The target is MraZ, a bacterial transcriptional regulator, here from Planctomycetota.

Target sequence: MKDQEMALLIGEFETTIDAKHRLAVNSSFREQIDPEEDGSNFILVLGPDRHLWLYPDESYRRLLASLKRSPLPDRRTRRIDLLFAMARLVKPDKQGRIVLPEKSMERAVISSEVTLTGVFDHIEIWPRAEWERHVEESLPTYGEVLYDASDHLGASGGPTEP

Starting binder, a 90-residue minibinder: SIEDLIELLDRFIEEAERLYEDALEQGADPEEAEELYEFVREFFVSMKRFLRMMLKKGLSPEQYEVRRTLAIDMAALFAYFMSELIEEAQ

A model of the two together, with the target as the first chain:
Amino acid sequence: MKDQEMALLIGEFETTIDAKHRLAVNSSFREQIDPEEDGSNFILVLGPDRHLWLYPDESYRRLLASLKRSPLPDRRTRRIDLLFAMARLVKPDKQGRIVLPEKSMERAVISSEVTLTGVFDHIEIWPRAEWERHVEESLPTYGEVLYDASDHLGASGGPTEP
Amino acid sequence: SIEDLIELLDRFIEEAERLYEDALEQGADPEEAEELYEFVREFFVSMKRFLRMMLKKGLSPEQYEVRRTLAIDMAALFAYFMSELIEEAQ
Repeated sequence: MKDQEMALLIGEFETTIDAKHRLAVNSSFREQIDPEEDGSNFILVLGPDRHLWLYPDESYRRLLASLKRSPLPDRRTRRIDLLFAMARLVKPDKQGRIVLPEKSMERAVISSEVTLTGVFDHIEIWPRAEWERHVEESLPTYGEVLYDASDHLGASGGPTEP
Repeated sequence: SIEDLIELLDRFIEEAERLYEDALEQGADPEEAEELYEFVREFFVSMKRFLRMMLKKGLSPEQYEVRRTLAIDMAALFAYFMSELIEEAQ
């Protein structure tokens, strides 16, 4: 099995998109990215819930290279062709800001107030209020799963913590 | 130390493989088990890479503790979800 070394992107950060459609990628996220291994730029795509996703560009290229694709048309891959067509290379400026294409912002229905959230191999850009509702709706299940996992380890004698 | 956490991650990767193989032997759905296993292995490998990078730059005690806690929680969650797949098969 080939290892796919990806950036490990974690955390949530509130920020704003300015009048020139610039978004600062927080230094906290940039510290988690290795320019040599992950690249110095990002690939911006529209995610399945119409939130914008940012991948470090070299990490994204390795992810695509790991996918097996035929040169022939394939019904299973037809829907992801739109993903490639809407993908955009975005290059941060000296302050770590990227310019969001206007059409990307329209498709994602975002304006100035956003939350950036790290989801393992990419960053998601959410409208801030929508992210807050998502967290509020998700916390009850999240807590129950963590307690269930802790109880399982105590009963099984596996790795225990705290 | 960062080195200790890297060693811990190596042990988590080995244990994840054992749990995955055991789940397959006990009849867990192979597609679901493989998907879960591949995700957690990539998670641990990616964390090791980050820690090696930070050995050269220094890592704050706070960032170290966050990653240590996350690794332990992920290991616990993996074991729990794999056990659930086994129970579903039985």

The site spans the target's N-terminal loop, an acidic stretch from E31 to D38, the loop residue F120, and a helix running through V145 to L153. All structures and effects described here are computed, not measured. Each variant is compared with the parent sequence, the best design up to that point.

## Variant 1: A79G

Binder A79, in helix 3, grazes target H152 and L153. What does A79G do?

Result: Predicted affinity falls, and the model cannot place the binder reliably. Glycine's flexibility may destabilize the helix.

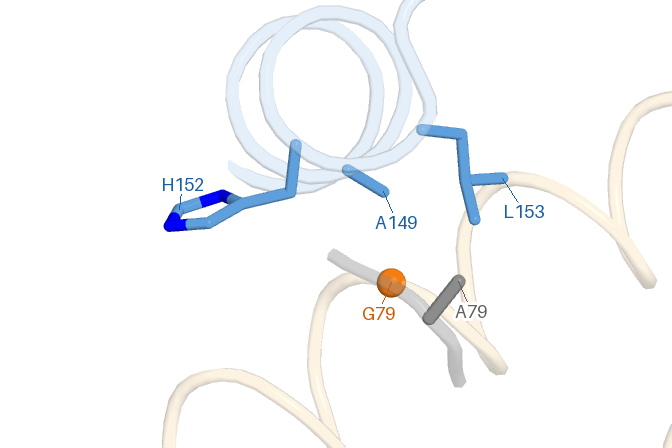
A79G near target A149, H152 and L153, with the old side chain gray, the new one orange and target residues blue. The close-ups each come from a single predicted structure, whose polar contacts are dashed; some don't hold up in repeat predictions, and the text doesn't count them.

## Variant 2: F50I and M53I

In binder helix 2, F50 rests on target Q32 and M53 on target D34. How do F50I and M53I fare together?

Result: The variant is expected to be a weaker binder, with an uncertain pose. Short, branched isoleucines may not reach as far, though either edit could be responsible.

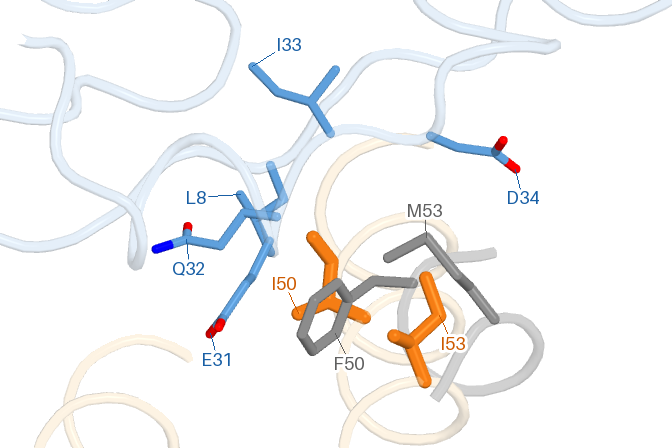
F50I and M53I near target E31, Q32 and D34.

## Variant 3: A79D

What if binder A79, at the edge of target H152 and L153, takes on a charge through A79D?

Result: The edit is computed to be unfavorable, and no dependable pose emerges. Like glycine, aspartate forms helices less readily than alanine.

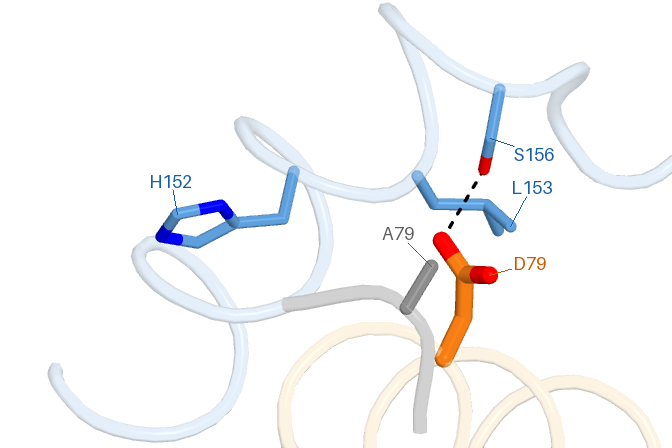
A79D near target H152, L153 and S156.

## Variant 4: L70F

Binder L70, in helix 3, lies against target I10. What follows from L70F?

Result: Predicted affinity is about the same, so the parent sequence stays. F70 still meets I10, and binder R52 gains a salt bridge with target E5. The ring seems to offer nothing beyond leucine.

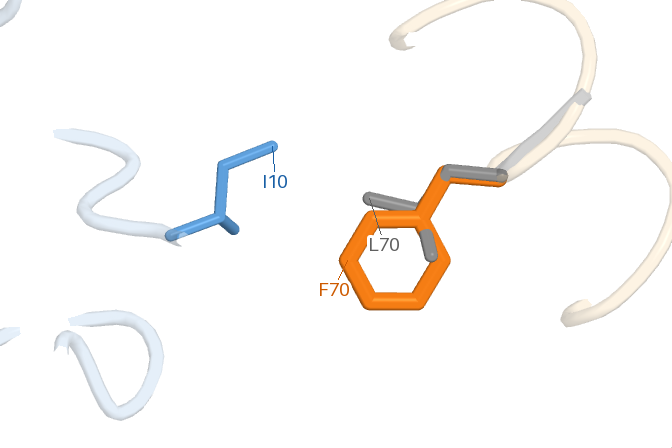
L70F beside target I10.

## Variant 5: E38D

Binder E38, in helix 2, touches target M1. Does shortening it through E38D matter?

Result: By the model, the variant is less likely to bind, and its placement is unclear. The charge is unchanged, so lost reach or helix stability may be the cause.

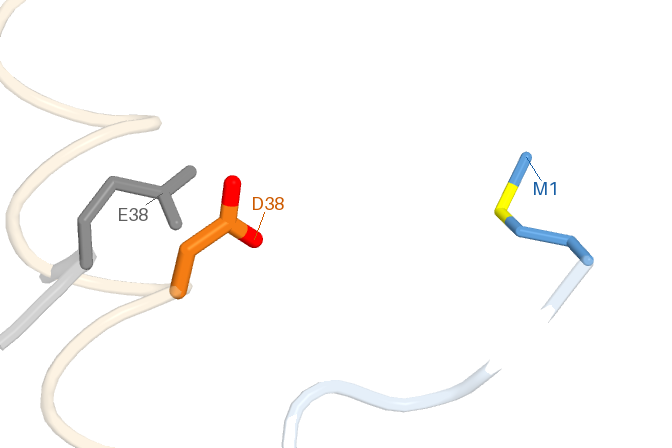
E38D beside target M1.

## Variant 6: Y80L

Binder Y80, in helix 3, covers target D148, A149 and H152. What is the effect of Y80L?

Result: The variant is predicted to bind more weakly and has no settled pose. Leucine probably cannot cover the helix surface as the broad ring does.

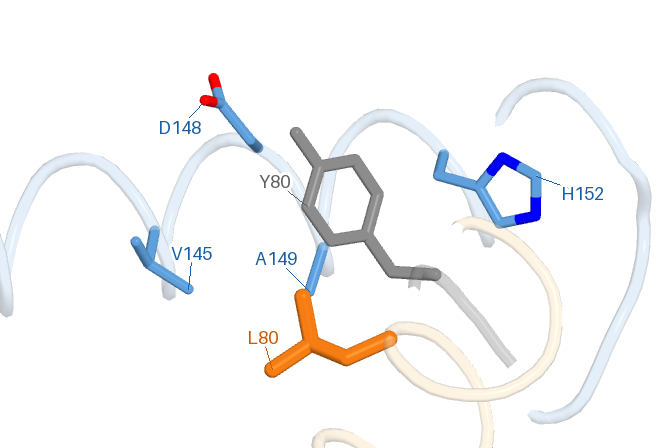
Y80L, laid onto the earlier design's pose, near target D148, A149 and H152.

## Variant 7: R49Q

Binder R49, in helix 2, contacts target E5 and forms a salt bridge with target D38, but sits near the like-charged target R62. How does R49Q fare?

Result: Predicted affinity falls, leaving the pose in doubt. The salt bridge may be worth more than relief from repulsion.

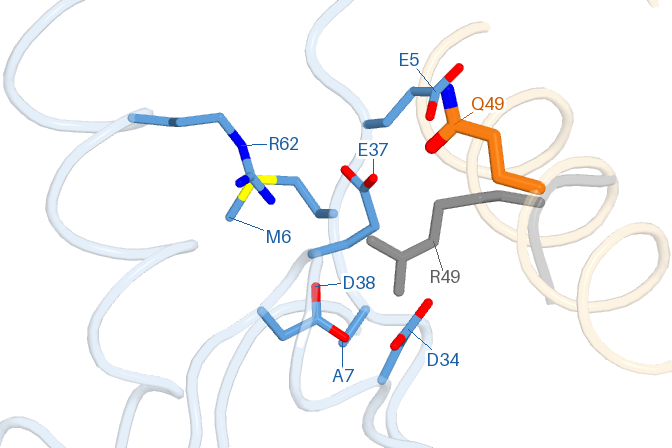
R49Q, laid onto the earlier design's pose, near target E5, D38 and R62.

## Variant 8: M53R

Binder M53 leans on target D34. What happens with M53R?

Result: The variant is predicted to bind more tightly and becomes the parent sequence. R53 keeps the D34 contact and hydrogen-bonds to the backbone of target E31, while binder L77 picks up target A149. A long, positive hydrogen-bond donor plausibly suits this acidic stretch.

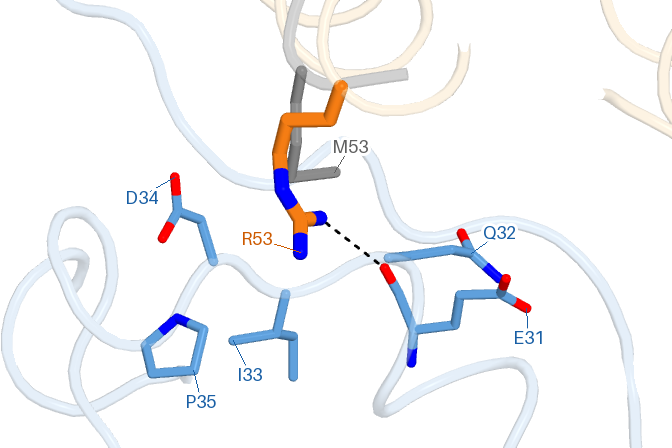
M53R near target E31, Q32 and D34.

## Variant 9: R49K and F50K

Binder R49 engages target E5 and D38, and its neighbor F50 touches target Q32. What do R49K and F50K do together?

Result: The variant is expected to be a far weaker binder, with no reliable pose. Positive charge alone apparently cannot replace arginine's hydrogen bonding and the ring's packing, though the two effects cannot be separated.

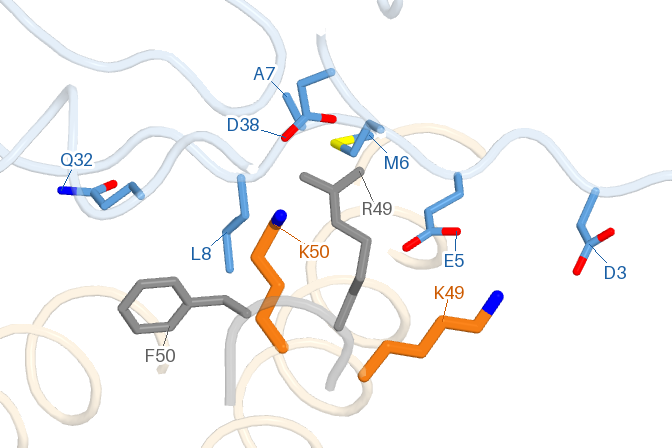
R49K and F50K near target E5, Q32 and D38.

## Variant 10: E42M and R67Y

In the parent sequence, binder E42 (helix 2) touches target M6, and binder R67 (helix 3) touches target I10. How do E42M and R67Y fare?

Result: Predicted affinity rises sharply, and both edits are carried forward. M42 contacts target M6 and F120, and Y67 contacts target L8 and I10. Removing charges from hydrophobic surroundings probably helps, but each edit's share is unknown.

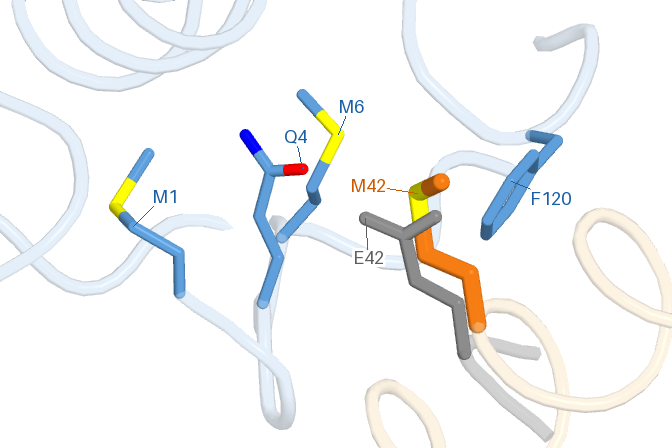
E42M near target M6 and F120.

## Variant 11: R11P and S46N

Binder R11, in helix 1, makes no lasting target contact. Binder S46, in helix 2, touches target M6 and hydrogen-bonds to its backbone. What comes of R11P with S46N?

Result: The pair is computed to be favorable and joins the parent sequence. N46 keeps the hydrogen bond and also reaches target L8, although binder M42 loses M6 and Y67 loses L8. Asparagine's reach may help. P11 stays off the interface, and proline usually disrupts helices, so its role is unexplained.

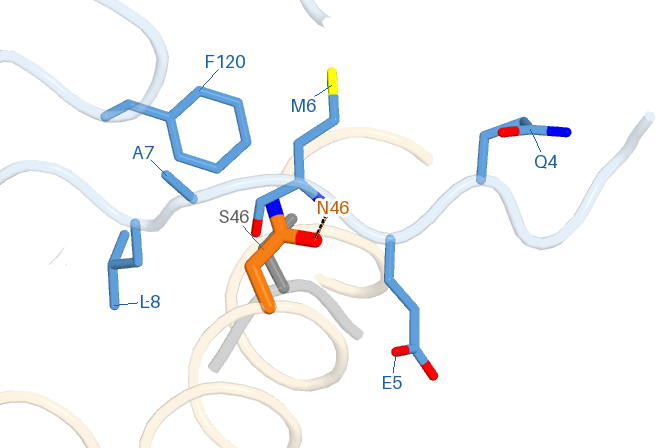
S46N near target M6 and L8.

## Variant 12: L70M and A79R

Binder L70 contacts target I10, while binder A79 brushes target H152. What about L70M with A79R?

Result: The model makes this variant less likely to bind. M70 retains I10, and R79 settles against target L153. These contacts do not explain the decline, though a charged side chain may be a poor partner for leucine.

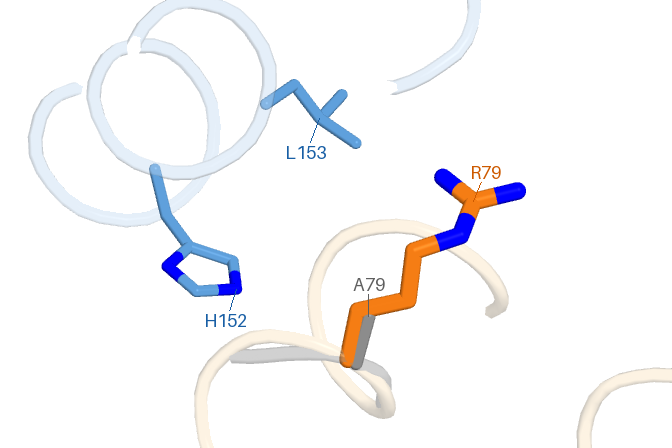
A79R near target H152 and L153.

## Variant 13: P11E and N46S

Binder P11 has no steady partner, and binder N46 contacts target M6 and L8 while bonding to the M6 backbone. What do P11E and N46S do?

Result: Predicted affinity falls. S46 keeps the hydrogen bond but loses L8, and binder R49 loses M6, even as M42 regains M6 and Y67 regains L8. With E11 also off the interface, this suggests asparagine is preferred at 46, but position 11 again changes alongside it.

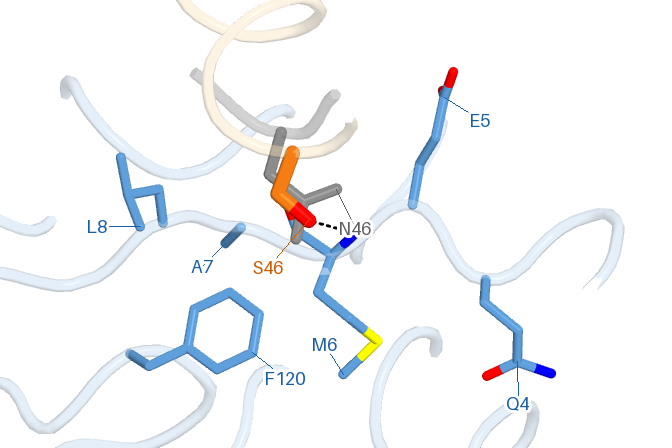
N46S near target M6 and L8.

## Variant 14: D73N and A76G

In binder helix 3, D73 has no persistent target contact and A76 just reaches target A149. How do D73N and A76G fare?

Result: Weaker binding is predicted. N73 still has no partner, G76 grazes target A149 and L153, and binder L77 loses target L146. Glycine may loosen the helix, although D73N could contribute.

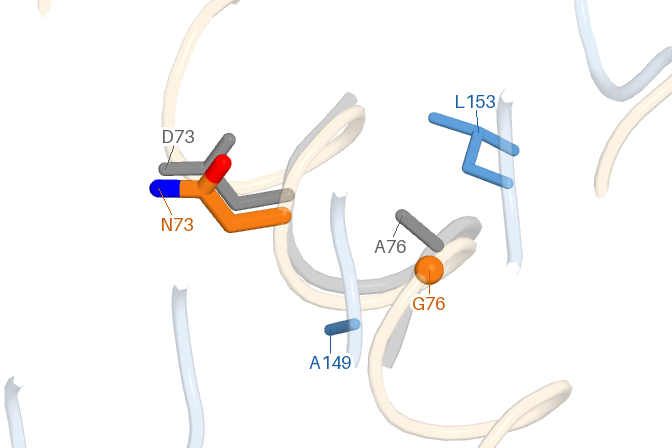
A76G and D73N near target A149 and L153.

## Variant 15: F43Y and I72T

Binder F43, in helix 2, nestles against target L8 and F120. Binder I72, in helix 3, skims target E161. What follows from F43Y with I72T?

Result: The pair is computed to be strongly unfavorable, and the pose becomes uncertain. A hydroxyl in the hydrophobic patch could be costly, but threonine might also weaken the binder's fold.

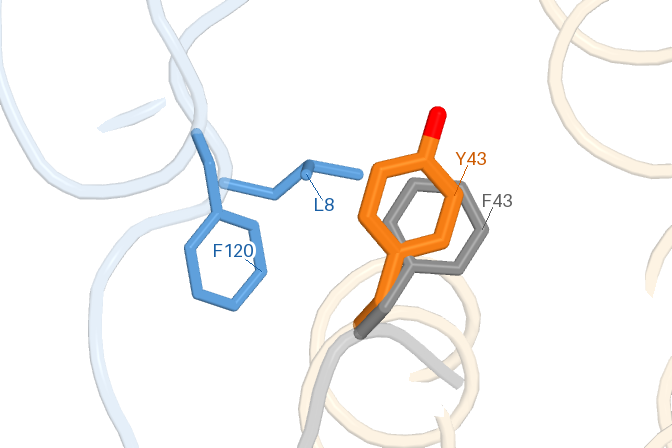
F43Y near target L8 and F120.

## Variant 16: V45R

Binder V45, in helix 2, touches target E5. What does V45R do?

Result: The variant is expected to be a stronger binder, and the edit is kept. R45 lies along target D3 and E5, hydrogen-bonding to the D3 backbone and forming a salt bridge with E5. Binder R49 gains a hydrogen bond to the E5 backbone. Arginine appears to complement both the loop's charge and its exposed backbone.

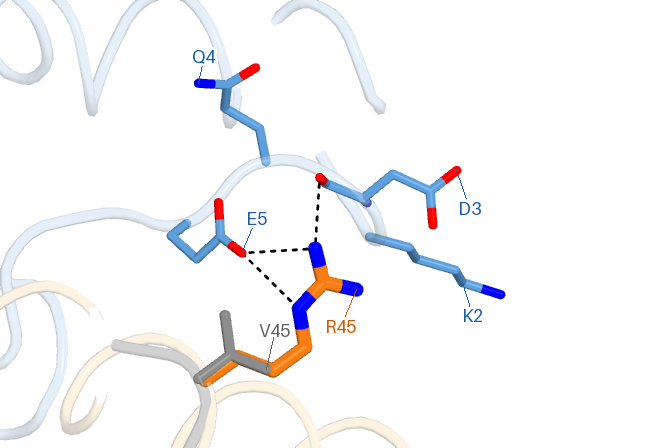
V45R near target D3 and E5.

## Variant 17: N46V

Binder N46 bonds to the backbone of target M6 and touches M6 and L8. What is the effect of N46V?

Result: Predicted affinity falls steeply. V46 contacts target E5, M6, L8 and F120, but its side chain cannot hydrogen-bond. Binder R45 and R49 lose their backbone bonds to target D3 and E5, and R49 bonds to M6 instead. Wider packing, including new contacts from binder F12 and M42, apparently cannot make up for the disturbed network.

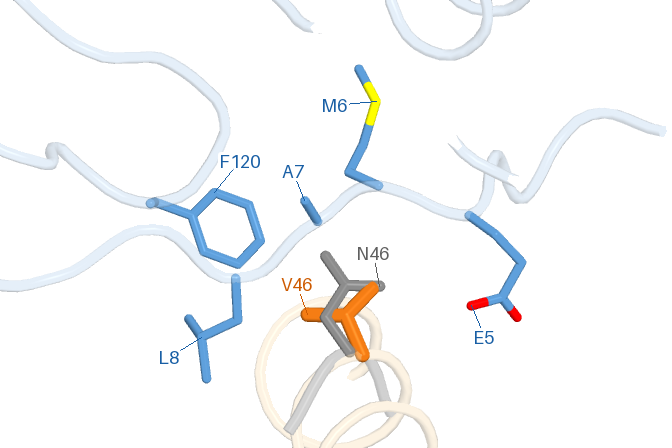
N46V near target E5, M6, L8 and F120.

## What the target wants

The best design is variant 16, which carries R11P, E42M, V45R, S46N, M53R and R67Y. It has a confidently modelled interface and is predicted to bind far more tightly than the starting binder.

Final sequence: SIEDLIELLDPFIEEAERLYEDALEQGADPEEAEELYEFVRMFFRNMKRFLRRMLKKGLSPEQYEVYRTLAIDMAALFAYFMSELIEEAQ

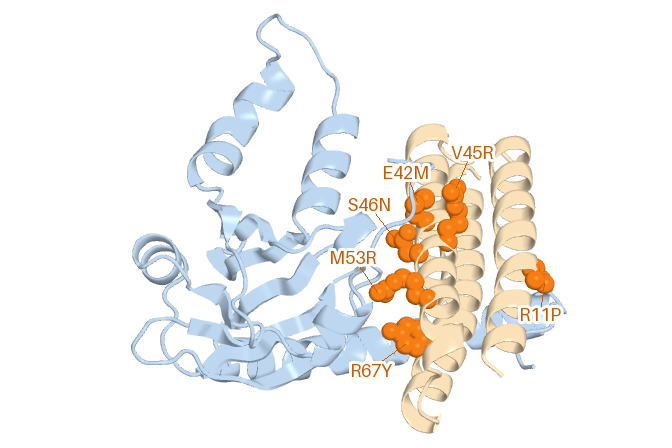
The final complex, with the target pale blue, the binder pale orange and side chains that differ from the start as orange spheres.

The predictions favor long, positive side chains and hydrogen-bond donors along binder helix 2. R41, R45 and R49 pair with target D3, E5 and D38, while R53 and K57 pair with target D34 and E31. Position 46 needs a polar group that can bond to the target's M6 backbone, with asparagine the leading choice.

Hydrophobic packing completes the modelled interface. Binder F39, F43 and M47 cover target F120 and L8, and F50 rests on target E31 and Q32. Binder Y67 and L70 meet target I10, where phenylalanine also serves at 70. Methionine at 42 is favored together with Y67, though it ends up against target K2. Binder L77, Y80 and F81 hold the target helix from V145 to H152, with tyrosine preferred over leucine at 80.

The predictions argue against valine at 46, glutamine at 49, aspartate at 38, and glycine or aspartate at 79. Less certainly, since these edits come in pairs, they discourage replacing F43, F50 or A76.